# Nanobody substitutions against a DUF5666 protein

The target is a DUF5666 domain-containing protein from an unclassified Hyphomicrobium.

Target sequence: MRQLLQRSARLAILIAGNATASTAHHTYVKKYDSAKKLTLSGTVENVRFSNPHIFFTLETAKGSWTIETESIAVAKAKGLTTTHLKSGAKATVTGWPARGGGAELGLATISFPGGPSVSMRGTAR

Starting nanobody, numbered sequentially: QVQLQESGGGLVQAGGSLRLSCAVSGIIAKNFARYWYRQAPGKQRELVAIITYNDIEAYADSAKGRFTISRDNTKNTVYLQMDNLKPEDTAVYYCNAGRGDDDYWGQGTQVTVSS

Predicted starting complex, target first:
Amino acid sequence: MRQLLQRSARLAILIAGNATASTAHHTYVKKYDSAKKLTLSGTVENVRFSNPHIFFTLETAKGSWTIETESIAVAKAKGLTTTHLKSGAKATVTGWPARGGGAELGLATISFPGGPSVSMRGTAR
Amino acid sequence: QVQLQESGGGLVQAGGSLRLSCAVSGIIAKNFARYWYRQAPGKQRELVAIITYNDIEAYADSAKGRFTISRDNTKNTVYLQMDNLKPEDTAVYYCNAGRGDDDYWGQGTQVTVSS
């Protein structure tokens, strides 16, 4: 039986006539494991606020995690800006670990103590 | 075929220690992340600890400072050292190994901490 994880609802509606969206969907699902959601807390460092996706490092007590977010336009639309996402900021993130088994996380949510909470993605798709 | 088997669970008094082991039958590549999860009665399964393929560790807040994940690649075994155990740690503990579409779960081992 084929496993159609996050895309099982049949992409015909979501990606009708859109081969580019289908390709991007497969690349992201291939990189991050939607079945495994983690919560990490630490200090934001090494922010790369740039396209095609914004990245930063979350320094935790046990090591550094590379956090992948979205394009600048998407992130800003969802409320993630350099006002909050800056070196030295404390943050709690949730997201999906990379399927490659390294310390990489696709961002679902990020919250800043005493500051905003931002939902970047509802699923790893 | 790859199978994971937990061992080392049991009954222990509060304040005690247990060491869980997760042995792998078959071959998995070194680039798998390894996880410990637990599920208490009436609760959802929750992450306890992860060790990445390059030995970066993460822990649930309830486990920090008390639990240690480690890996012995020569034995293809992952461990969870659990110290200063509390009744709230009572659960079935599962190990997991994951990379890409490869996702392997053990059957679980019961840990019971008496007060």

Every structure and outcome described here comes from computational prediction, and none has been measured.

## The CDR2 surface

Problem: What does Y53K, in the binder's CDR2, do to the starting design?

Solution: It is predicted to be beneficial, and this candidate becomes the current lead. Like tyrosine, lysine lies against target G101 and G102 and shares a backbone hydrogen bond with G101. It adds a hydrogen bond to the backbone of target G100, although binder R99 loses its contact there. A flexible hydrogen-bond donor may suit this glycine-rich loop, whose backbone is easy to reach.

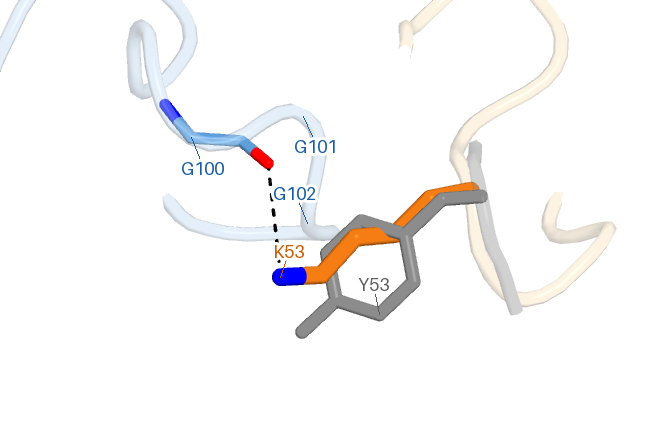
Y53K beside target G100, G101 and G102, with the old side chain gray, the new one orange and target residues blue. In every panel, a dashed line is a polar contact in that particular model; the discussion ignores those that don't recur across predictions.

Problem: How does the CDR2 substitution I50T compare with the current lead?

Solution: The prediction is deleterious, so isoleucine stays. It rests against target L38 and W65, whereas the threonine candidate cannot be placed reliably on the target. A smaller, more polar side chain probably covers these hydrophobic strand residues less well.

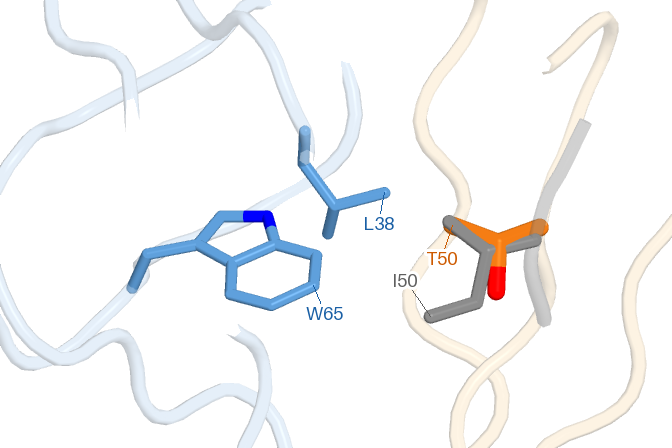
I50T with target L38 and W65.

## Along the target's loops

Problem: What follows from D103T in CDR3?

Solution: This substitution is predicted to be deleterious and is dropped. Binder D103 forms a salt bridge with target K36, while threonine finds no lasting partner. Removing the charge without giving that lysine another contact is the likely cost.

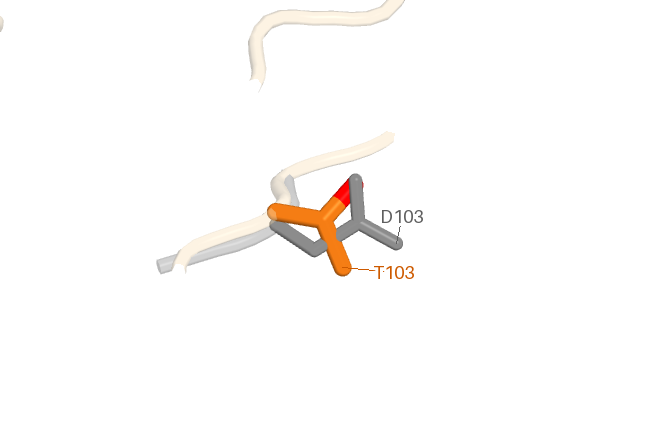
D103T, with the old binder laid onto the new pose.

Problem: A candidate combines N31T in CDR1 with G100Y in CDR3. How does it fare?

Solution: The pair is predicted to be neutral, and neither substitution is carried forward. Binder N31 grazes target G100, and threonine grazes both G100 and G101. At binder position 100, tyrosine keeps the backbone-to-backbone hydrogen bond with target R99, loses glycine's other hydrogen bond to it, and leans on target G100. This candidate cannot separate the effects of the two substitutions.

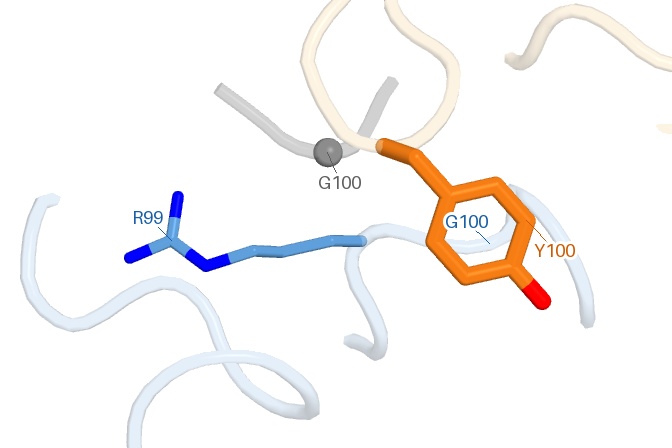
G100Y with target R99 and G100.

Problem: What is the effect of N54I in CDR2?

Solution: It is predicted to be strongly deleterious, and N54 remains. Asparagine only brushes target G102, yet isoleucine leaves no dependable model of the complex. So faint a contact does not explain the result. One possibility is that a hydrophobic, beta-branched residue disturbs the shape of CDR2.

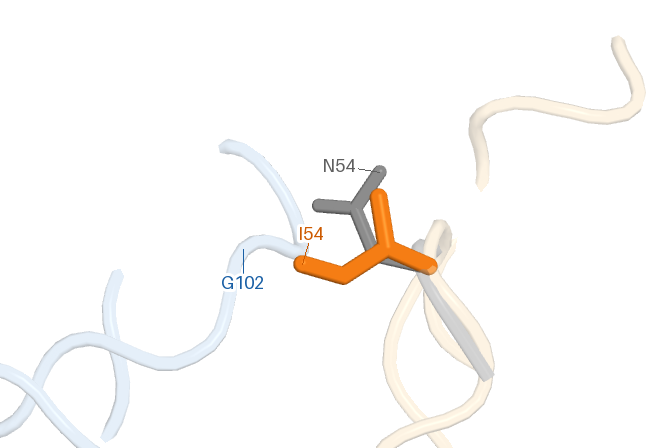
N54I beside target G102.

Problem: What happens when the binder receives G100Y alone?

Solution: The substitution is predicted to be beneficial and joins the current lead. Tyrosine again preserves only the backbone-to-backbone hydrogen bond with target R99, but now lies against both target R99 and G100. Its ring plausibly covers loop surface that glycine cannot reach. The comparison suggests that N31T masks this gain in the paired candidate.

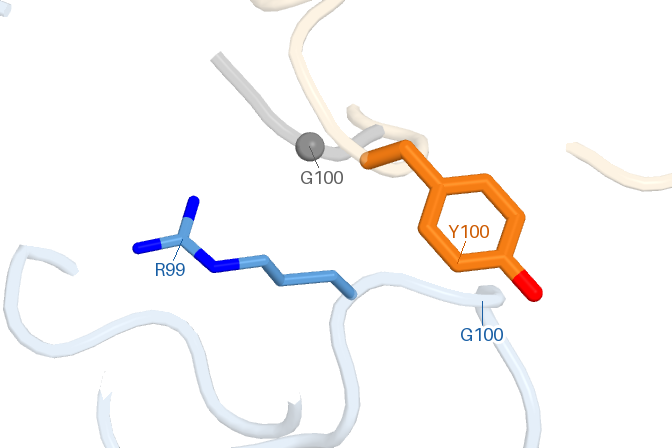
G100Y beside target R99 and G100.

## Around target residues 33 to 40

Problem: How does the binder respond to A58N in CDR2 together with G98R in CDR3?

Solution: The combination is predicted to be beneficial, and both are carried forward. Binder A58 touches target W65, whereas asparagine hydrogen-bonds to the backbone of target T39 and rests on L40. Binder G98 has no stable contact, whereas arginine forms a salt bridge with target D33 and lies along K36.

These gains apparently outweigh placing a positive charge near target K36 and R99 and losing the contact between binder I50 and target W65. Neither substitution can be credited separately.

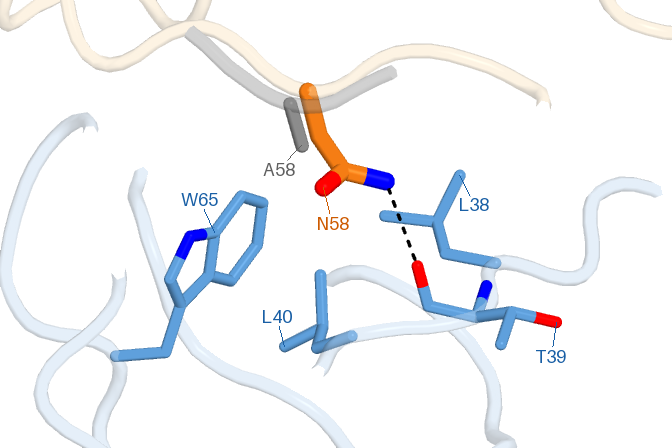
A58N with target L38, T39, L40 and W65.

Problem: What does R98Y in CDR3 do to the current lead?

Solution: A strongly deleterious effect is predicted, so arginine is retained. The salt bridge with target D33 and the contact with K36 disappear. The binder adopts a different pose, with tyrosine against target G42 and K90. An uncharged ring cannot replace the ion pair, and its bulk may fit poorly at a site that accepts glycine or a flexible arginine.

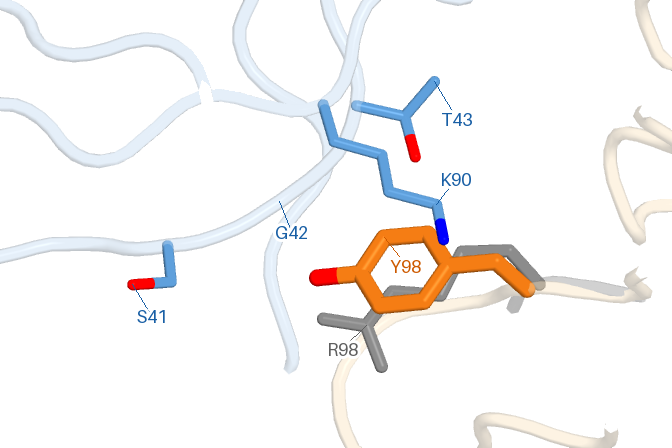
R98Y with target S41, G42, T43 and K90, the old binder laid onto the new pose.

## CDR1 and CDR2 at the interface

Problem: How does K53G in CDR2 turn out?

Solution: It is predicted to be strongly deleterious, and lysine stays. K53 hydrogen-bonds to the backbone of target G100 and G101 and lies against G101 and G102, but no convincing arrangement emerges with glycine. Since both tyrosine and lysine engage this loop, a substantial side chain probably matters. Glycine may also make the binder's backbone too flexible.

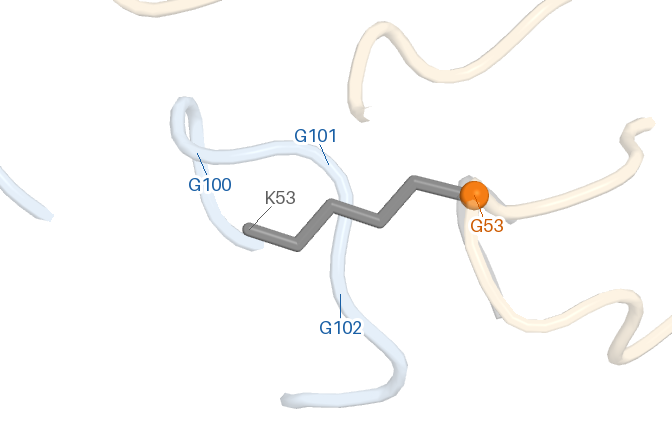
K53G with target G100, G101 and G102, the candidate laid onto the earlier design's pose.

Problem: What is the outcome of Y35Q in CDR1?

Solution: The candidate is set aside, as the substitution is predicted to be strongly deleterious. Binder Y35 sits against target K36, and with glutamine the placement of the binder becomes uncertain. The aromatic ring may give the lysine's hydrocarbon stem a broad support that an amide cannot supply.

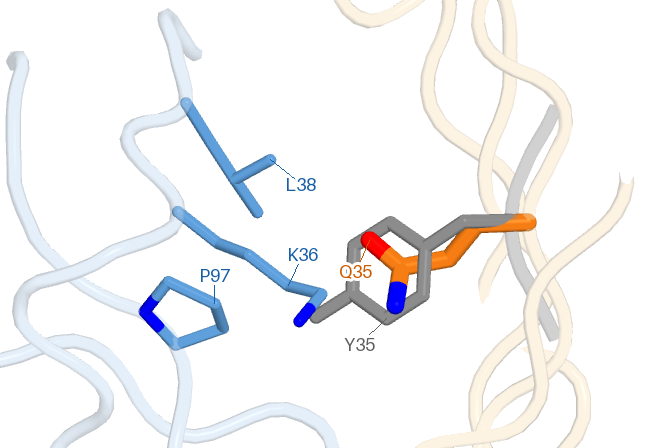
Y35Q with target K36, L38 and P97, the candidate laid onto the earlier design's pose.

Problem: What does the neighboring CDR1 substitution R34M do?

Solution: It is predicted to be beneficial and enters the current lead. Neither side chain makes a consistent contact with the target, so direct contacts do not explain the gain.

Elsewhere, binder framework residue Y37 and CDR3 residue N96 gain hydrogen bonds to target K36, which loses its salt bridge with binder D103. Binder R98 settles against target D33, and its charge is no longer close to that of K36. Methionine may act indirectly, letting the binder rearrange around this lysine.

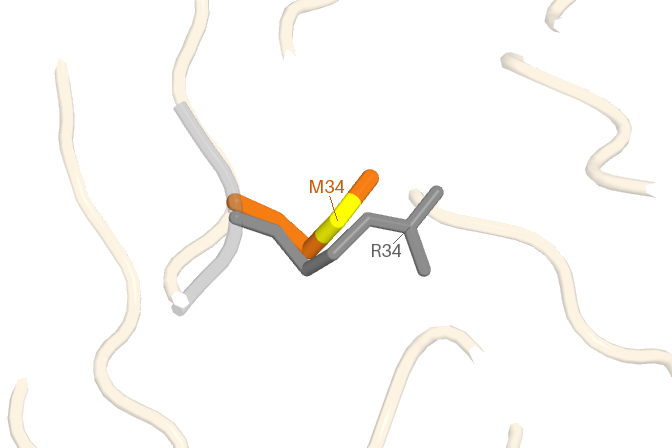
R34M, with no target residue near enough to be drawn.

Problem: How does N31T in CDR1 fare on its own?

Solution: The predicted effect is neutral, and the current lead keeps N31. Either residue only skims target G100, which fits a peripheral position. Any cost suggested by the earlier pairing with G100Y is not evident in this background.

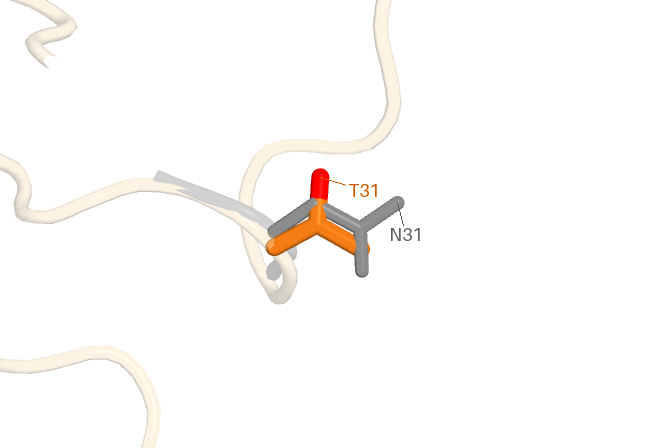
N31T, with no target residue close enough to show.

## CDR3 and the edges of the interface

Problem: What results from R98K in CDR3?

Solution: This substitution is predicted to be strongly deleterious, so R98 stays. Arginine lies against target D33 and K36 and forms a salt bridge with D33, while lysine yields no trustworthy pose. Positive charge alone seems insufficient. Arginine's longer reach and flat guanidinium group probably fit the aspartate better.

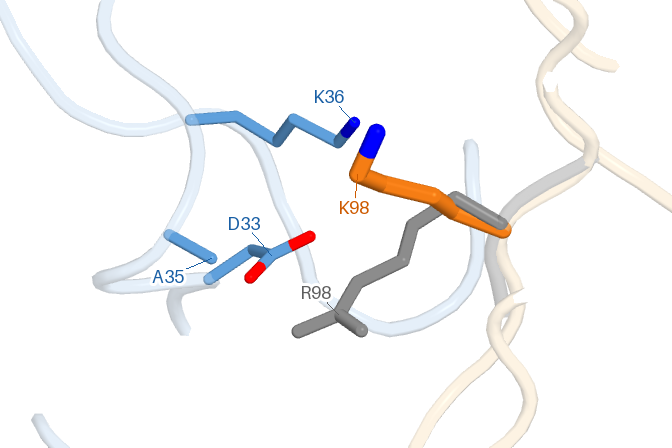
R98K with target D33, A35 and K36, the candidate laid onto the earlier design's pose.

Problem: A candidate carries F32Y in CDR1 and N54D in CDR2. How does it compare?

Solution: Together they are predicted to be neutral, and the current lead is unchanged. Binder position 32 has no persistent target contact either way, and aspartate brushes target G102 and A103 just as asparagine does. Binder K53 loses its hydrogen bond to target G100 without an evident net penalty. Aspartate resembles asparagine in size and shape, which may explain why it is tolerated here while isoleucine is not.

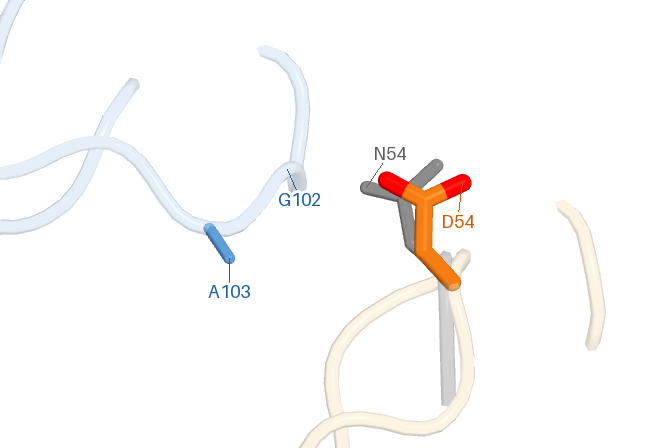
N54D with target G102 and A103.

Problem: What does the binder's F32Y do by itself?

Solution: It is predicted to be neutral and is not adopted. Neither ring steadily engages the target, so the added hydroxyl appears to have nothing to offer it. This suggests that N54D is also roughly neutral in the preceding pair.

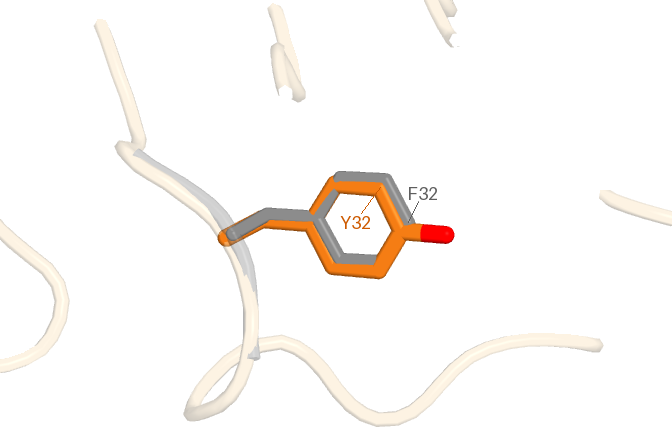
F32Y, with no target residue within drawing distance.

Problem: What is the effect of R99I in the binder's CDR3?

Solution: The prediction is strongly deleterious, and arginine is kept. In the current lead, binder R99 again rests on target G100, but the isoleucine candidate has no reliable placement. That contact alone hardly explains the result, since Y53K loses it and still comes out ahead. A hydrophobic, branched side chain may instead alter how CDR3 presents R98 and Y100.

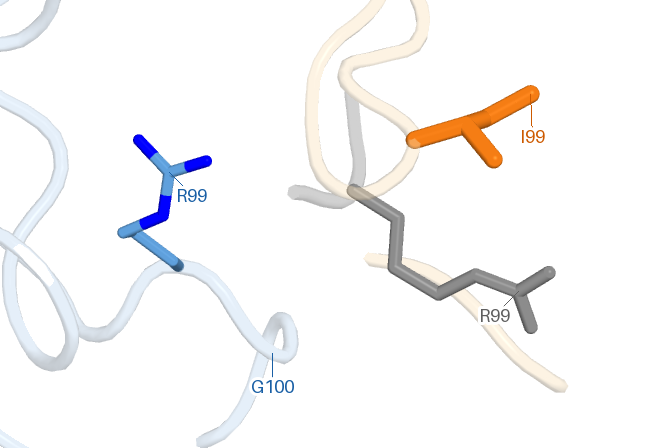
R99I with target R99 and G100, the candidate laid onto the earlier design's pose.

## The whole interface

The best design carries R34M, Y53K, A58N, G98R and G100Y. Together these are predicted to be strongly beneficial relative to the start, and the interface is modelled with confidence.

Final sequence: QVQLQESGGGLVQAGGSLRLSCAVSGIIAKNFAMYWYRQAPGKQRELVAIITKNDIENYADSAKGRFTISRDNTKNTVYLQMDNLKPEDTAVYYCNARRYDDDYWGQGTQVTVSS

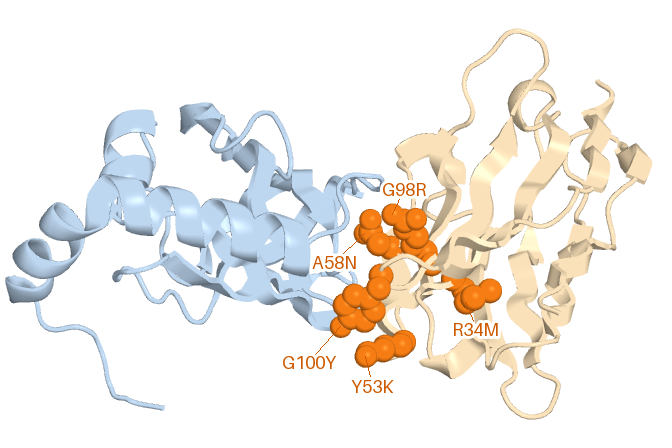
The final complex, with the target pale blue, the binder pale orange and side chains that differ from the start as orange spheres.

The predictions favor a binder that holds the target loop from R99 to A103 through backbone hydrogen bonds and close packing. Lysine at binder position 53 and tyrosine at 100 suit this role, while binder D101 forms a salt bridge with target R99.

On the target's strands, the favored design places hydrophobic I50 against target L38, and T52 and I56 against target W65. Binder N58 adds a hydrogen bond to the backbone of target T39, though its separate value is untested.

Around target D33 and K36, the predictions favor arginine at binder position 98, an aromatic ring at 35, and polar partners for the lysine, here binder Y37 and N96. Methionine is preferred to arginine at binder position 34, probably for indirect reasons.

The predictions argue against shrinking binder positions 50 and 53, putting glutamine at 35, exchanging R98 for lysine or tyrosine, and introducing isoleucine at 54 or 99. The modest changes tried at binder positions 31 and 32 bring no predicted gain.